User: The target is a DUF2158 domain-containing protein from Bradyrhizobium.

Target sequence: MELKAGDIVMLKSGGQPLTVADVKGDDVICLWMGAEGDLFRETLPLAVLEHLEELDDEDEDEDDEDEE

Starting nanobody, numbered sequentially: EVQLLESGGGEVQPGGSLRLSCAASGFTGSIIIESWYRQAPGKQREWVSTIINGRITSYAESVKGRFTISRDNAKNTLYLQMSSLRAEDTAVYYCAKVEVYRDDDTGELKDNLYWGQGTLVTVKP

Folding the sequences together gives this model.
Amino acid sequence: MELKAGDIVMLKSGGQPLTVADVKGDDVICLWMGAEGDLFRETLPLAVLEHLEELDDEDEDEDDEDEE
Amino acid sequence: EVQLLESGGGEVQPGGSLRLSCAASGFTGSIIIESWYRQAPGKQREWVSTIINGRITSYAESVKGRFTISRDNAKNTLYLQMSSLRAEDTAVYYCAKVEVYRDDDTGELKDNLYWGQGTLVTVKP
């Protein structure tokens, strides 16, 4: 599973969607805003997250770096 | 200095439309979460709509189908198009933006939440 800033994930155990702010190895910095506007930040292991937008049809990895 | 400047509020009849704007300046990092919230007199502030990374939109159930969030990257301005307005939509509307940036000294990712001053929307009974 490849994550980047701006991706939406959720805990495999459930709960609200989280926004990825950064990925440092297996540590994923997640941000979300609460119903009343509070900002929350948690660093979560990659292993406990699932990607809610993995079915994005636009492949940004298809760019022209194939020519080595 | 970061500034968020809301505009576009005003008085409107039921069924009318308004377009709110939230112009931003002074950000040095990336804006990854942009939201509209509203607060009616005597009530808690409530979430209205969010756009994430300029692409992924979501809406509170009470406004789905009537409100549209969007962003103009060139003008660095967040919009909320409101249609089919109802008396229950009367509130002060706030924009909020989450900035992330990397600290030059530590390499650490930092986040900040900023709020606008609010713009009043009044839907007459």

Reply: All structures and binding effects here are computed, not measured.

User: The first candidate is N53Y+I56Y, in CDR2. Asn53 touches target Gly6 and hydrogen-bonds to the Ala5 backbone, while Ile56 touches target Ile8 and Glu53. What happens?

Reply: The modelled interaction gets stronger, and this becomes the parent. Tyr53 lies against target Gly6 and Thr19 and hydrogen-bonds to the Val20 backbone; Tyr56 keeps target Ile8. Tyr53's longer reach may help, though the two mutations share the credit.

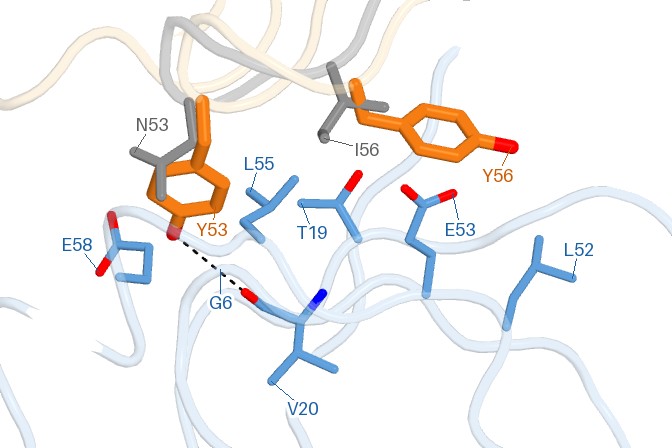
N53Y+I56Y near target Gly6, Thr19 and Val20, with old side chains gray, new ones orange and target residues blue. Throughout, dashed lines are the polar contacts of just the one model drawn; the text counts only contacts that most of the models share.

User: What about A96G+V98I in CDR3? Ala96 grazes target Met33, and Val98 rests on Met33 and Leu39.

Reply: The modelled interaction gets much weaker. Ile98 keeps both partners, but Gly96 has no stable contact and the binder shifts. Moving bulk between these positions probably spoils the fit around target Met33.

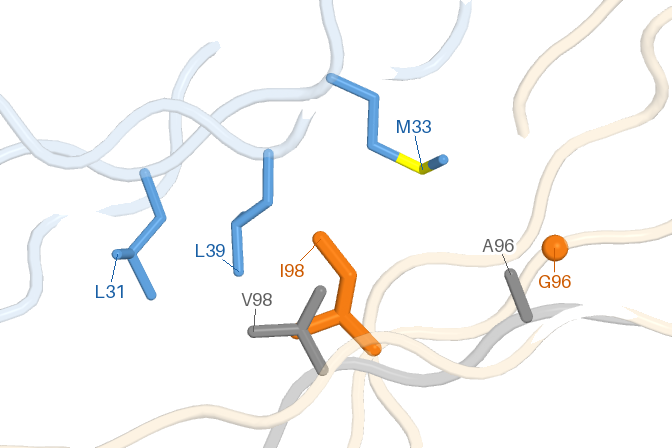
A96G+V98I beside target Leu31, Met33 and Leu39.

User: And A96M alone, at that same light contact with target Met33?

Reply: It leaves the modelled interaction far weaker. No reliable binding arrangement emerges, perhaps because a long side chain has no room here.

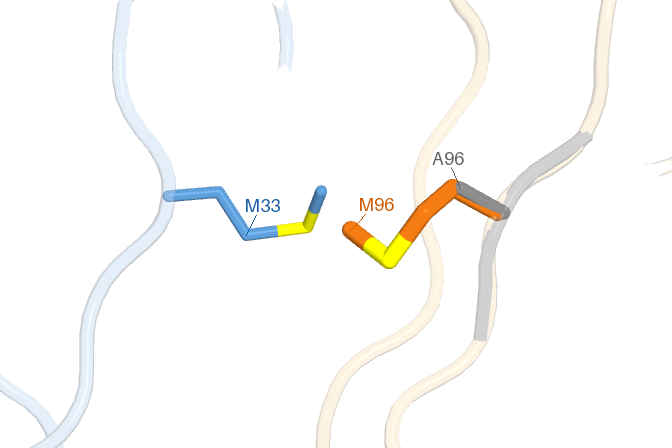
A96M overlaid on the parent's pose, beside target Met33.

User: In CDR2, Ile52 sits against target Ile8 and Thr19. What does I52L do?

Reply: It strengthens the modelled interaction and is carried forward. Leu52 has the same partners, so the contacts offer little explanation. Its different branching may fit better, and binder Arg102 also no longer lies near the like-charged target Lys24.

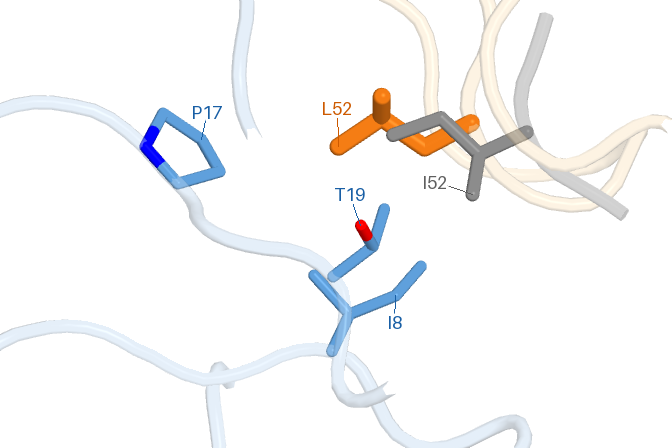
I52L among target Ile8, Pro17 and Thr19.

User: Asp111 in CDR3 touches target Leu31 and Leu39 and forms a salt bridge with Arg41. How does D111E fare?

Reply: The modelled interaction is about the same, so the parent stays. Glu111 keeps these contacts and also leans on target Arg41, suggesting that either acid reaches it.

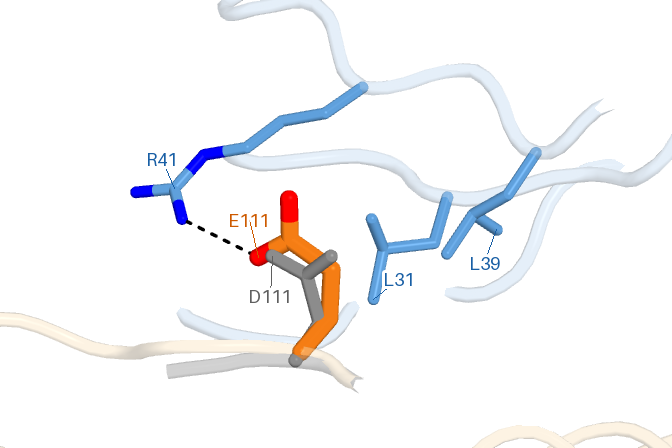
D111E with target Leu31, Leu39 and Arg41.

User: Take R55L+Y56H in CDR2. Arg55 touches target Ile8, hydrogen-bonds to the Gly6 backbone and pairs with Glu54. Tyr56 touches target Ile8, Pro17 and Leu52.

Reply: Here the modelled interaction weakens sharply. His56 keeps the tyrosine's partners, but Leu55 makes no lasting contact. Losing arginine's charge and hydrogen bond is a likely cause, although the smaller ring at 56 could contribute.

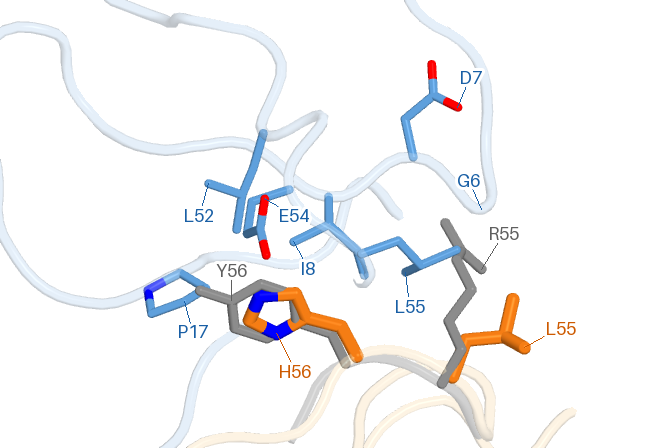
R55L+Y56H near target Gly6, Ile8, Pro17 and Glu54.

User: What of S35T+D111G? Ser35 in CDR1 brushes target Met33, and Asp111 pairs with target Arg41.

Reply: The modelled interaction becomes much weaker, and the binder cannot be placed with confidence. Glycine cannot form the salt bridge, and threonine might crowd target Met33; either could be responsible.

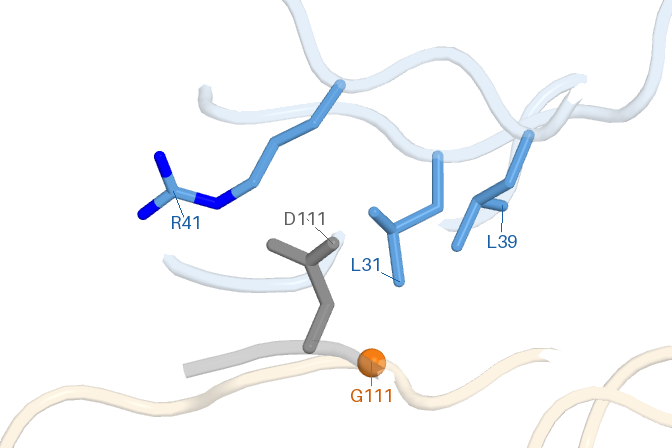
D111G beside target Leu31, Leu39 and Arg41.

User: And L109I+D111E? Leu109 in CDR3 touches target Ala21 and Ile29, and its backbone hydrogen-bonds to target Arg41, Asp111's partner.

Reply: There is little change in the modelled interaction, and neither mutation is kept. Ile109 touches target Asp22 instead, while the backbone bond and salt bridge survive. Those links may matter more than the exact packing.

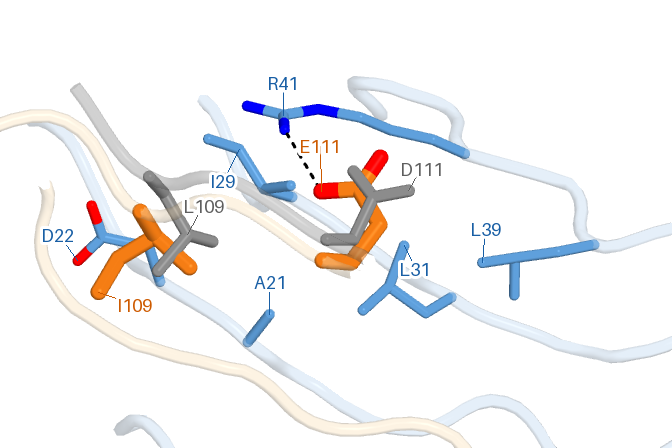
L109I+D111E near target Ala21, Asp22, Ile29 and Arg41.

User: How about Y53F+V100A? Tyr53 hydrogen-bonds to the backbone of target Gly6 and Val20 and touches Gly6, Ile8 and Thr19. Val100 in CDR3 just reaches target Leu31.

Reply: This pair makes the modelled interaction much weaker. Phe53 retains only its packing against target Gly6, and Ala100 has no consistent contact. The missing hydroxyl plausibly matters, but its effect is not isolated.

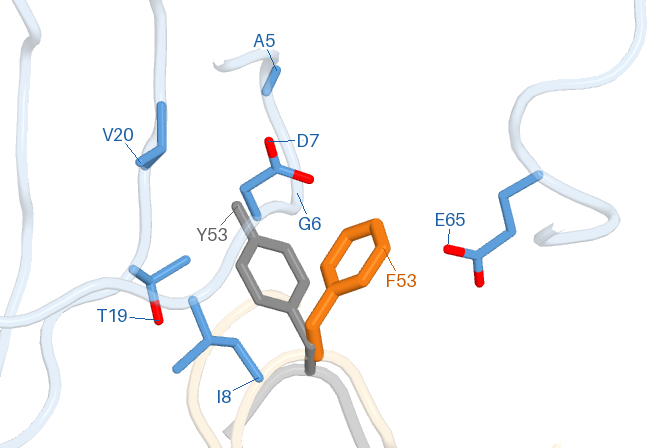
Y53F with target Gly6, Ile8, Thr19 and Val20.

User: In CDR1, Ile32 touches target Leu31, and Ile33 spans target Thr19, Leu31, Trp32 and Met33. What follows from I32L+I33L?

Reply: A far weaker modelled interaction. Leu32 moves to target Thr19 and Ala21, and Leu33 keeps only Trp32 and Met33. Binder Leu52 and Tyr53 also lose target Thr19, so isoleucine's shape here may help seat CDR2.

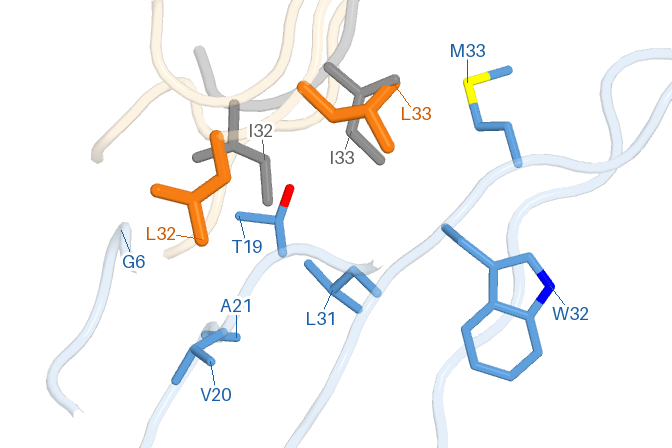
I32L+I33L among target Thr19, Ala21, Leu31, Trp32 and Met33.

User: Neither Ser58 in CDR2 nor Thr106 in CDR3 contacts the target consistently. What does S58T+T106S do?

Reply: The modelled interaction gets stronger, and both mutations enter the parent. Thr58 meets target Pro17, Tyr56 gains target Glu53, and Ser106 still has no stable contact. Threonine's extra methyl may suit the proline ring, though Ser106 could contribute indirectly.

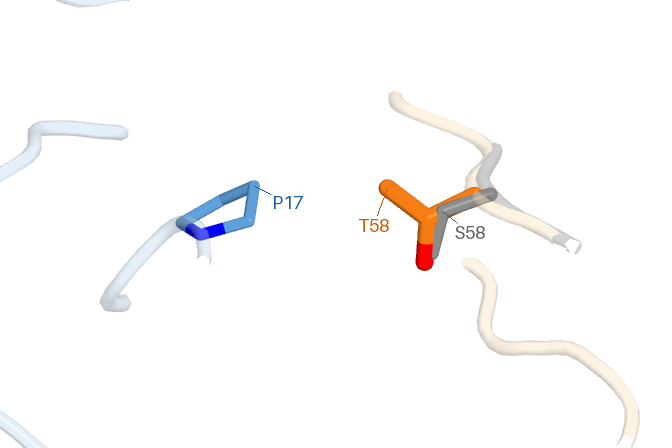
S58T beside target Pro17.

User: Leu113 in CDR3 lies against target Met33 and Leu39. What about L113R?

Reply: The modelled interaction weakens. Arg113 keeps both contacts and hydrogen-bonds to the target Gly37 backbone, but binder Arg55 and Tyr56 lose target Glu53. A charge may be poorly suited to this hydrophobic patch.

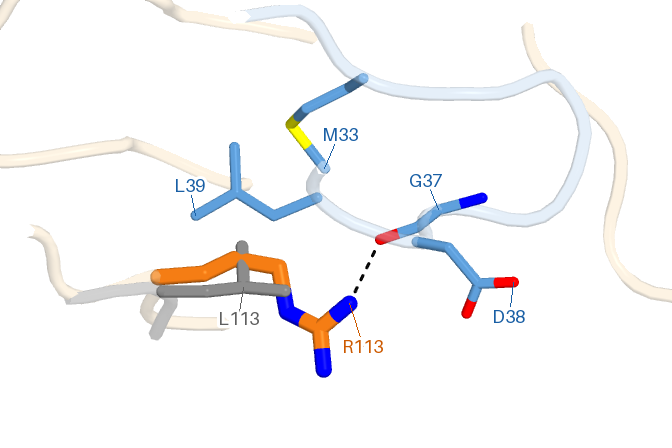
L113R near target Met33, Gly37 and Leu39.

User: And A96S+L113Y? In the parent, both residues rest on target Met33, with Leu113 also on Leu39.

Reply: The modelled interaction comes out much weaker. Tyr113 adds packing and a backbone hydrogen bond at target Gly37, but Ser96 only skims Met33, and binder Val98 and Trp115 lose it. The hydrophobic cluster there seems to loosen.

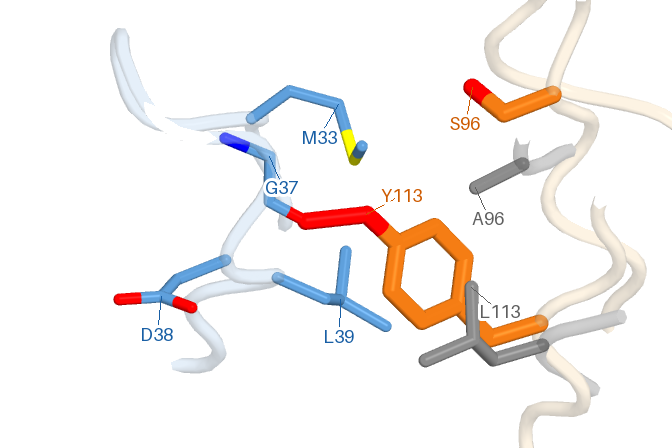
A96S+L113Y with target Met33, Gly37 and Leu39.

User: Consider I32Q+L109Q. Ile32 touches target Leu31; Leu109 touches target Ala21 and bonds through its backbone to Arg41.

Reply: Together they greatly weaken the modelled interaction. Gln32 hydrogen-bonds to target Thr19, but Gln109 keeps only Ala21, and binder Tyr53 loses both backbone bonds. Polar side chains at these greasy contacts may unsettle their neighbours.

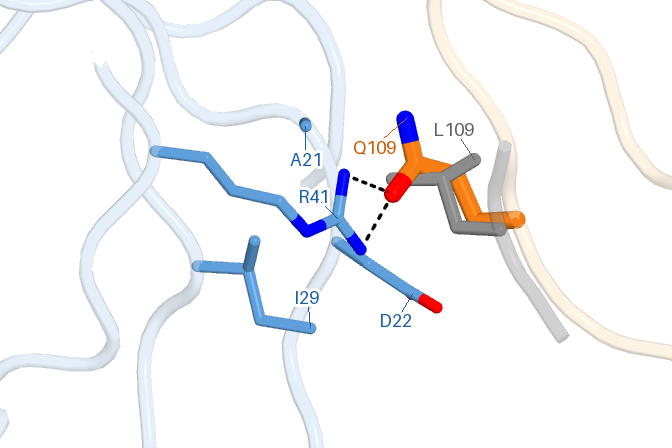
L109Q near target Ala21, Asp22, Ile29 and Arg41.

User: Arg102 in CDR3 forms a salt bridge with target Asp22. How does R102H compare?

Reply: The modelled interaction holds roughly level, and the parent keeps arginine. His102 hydrogen-bonds to target Asp22, so a polar partner may be enough.

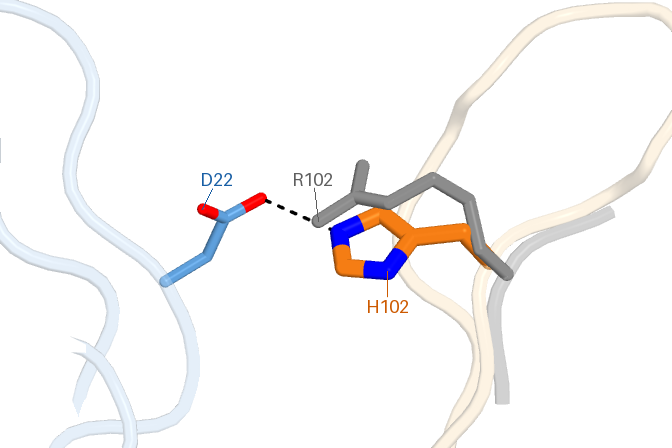
R102H beside target Asp22.

User: What about Y53W? Tyr53 touches target Gly6 and Thr19 and bonds to the Gly6 and Val20 backbone.

Reply: The modelled interaction gets far weaker. Trp53 touches target Gly6 and hydrogen-bonds to Thr19, but both backbone bonds disappear. The indole probably cannot put a polar group where tyrosine puts its hydroxyl.

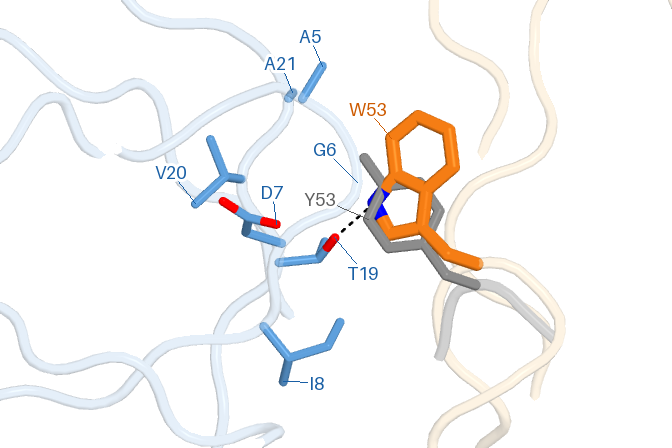
Y53W with target Gly6, Thr19 and Val20.

User: And L113W, replacing the leucine on target Met33 and Leu39?

Reply: That gives a much weaker modelled interaction. There is no dependable pose to read contacts from, but tryptophan may simply be too bulky.

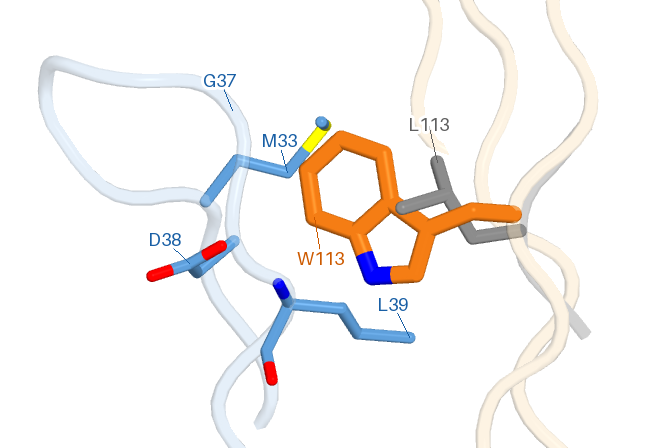
L113W overlaid on the parent's pose, near target Met33, Gly37 and Leu39.

User: Y53N+Y56I restores two starting residues. Tyr53 bonds to target Gly6 and Val20, and Tyr56 covers target Ile8, Pro17, Leu52 and Glu53. What results?

Reply: The modelled interaction weakens greatly. Asn53 holds only target Gly6, and Ile56 only target Ile8 and Leu52. The smaller side chains apparently cover too little of this surface.

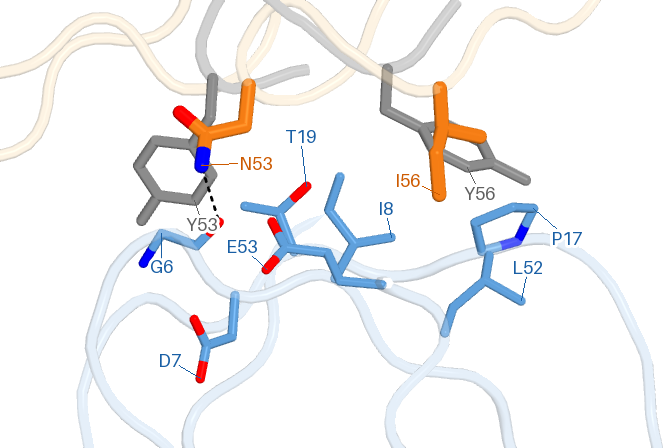
Y53N+Y56I among target Gly6, Ile8, Pro17, Val20 and Leu52.

User: How does Y53L+L113I do, given Tyr53's backbone bonds and Leu113's contact with target Met33 and Leu39?

Reply: The modelled interaction is much weaker. Ile113 keeps both partners, while Leu53 touches target Gly6, Ile8 and Thr19 without hydrogen bonds. Binder Ile33 and Leu52 also lose target Thr19. This fits a need for the hydroxyl, though Ile113 may share the blame.

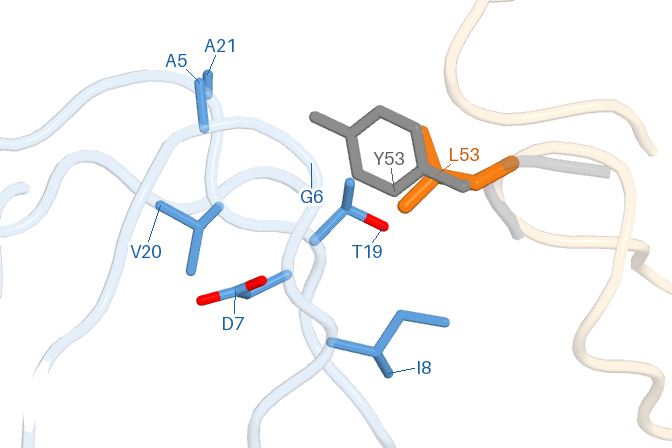
Y53L near target Gly6, Ile8, Thr19 and Val20.

User: Which design is best overall?

Reply: The one carrying I52L+N53Y+I56Y+S58T+T106S. Its interface is confidently predicted, and its modelled interaction is far stronger than the starting nanobody's.

Its sequence: EVQLLESGGGEVQPGGSLRLSCAASGFTGSIIIESWYRQAPGKQREWVSTILYGRYTTYAESVKGRFTISRDNAKNTLYLQMSSLRAEDTAVYYCAKVEVYRDDDSGELKDNLYWGQGTLVTVKP

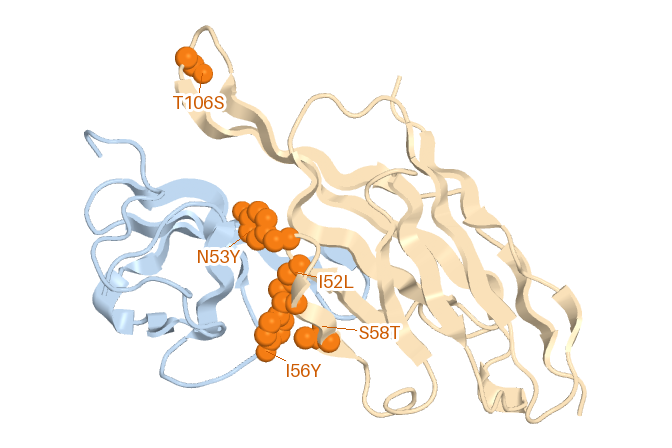
The final complex, with the target pale blue, the binder pale orange and side chains that differ from the start as orange spheres.

User: What does this target want from a binder?

Reply: In CDR2, the predictions favor tyrosine at 53, reaching the backbone of target Gly6 and Val20. Around it they favor binder Leu52, Tyr56 and Thr58 over the target's Ile8 and Pro17 patch, with Arg55 near its acidic residues.

Around target Leu31, Met33 and Leu39, they favor closely fitted hydrophobic side chains: binder Ile32, Ile33, Ala96, Val98 and Leu113. Framework Tyr37, Arg45, Trp47 and Trp115 hold the target stretch from Met33 to Gly37, though no candidate varies them.

There is more latitude at binder 111, where either acid pairs with target Arg41, at 109, which takes leucine or isoleucine, and at 102, which takes arginine or histidine.

The predictions argue against replacing Tyr53, a long side chain at 96, and charge or great bulk at 113. From paired mutations only, they also discourage removing the charges at 55 and 111, swapping isoleucines 32 and 33 for leucine, and making 32 and 109 polar.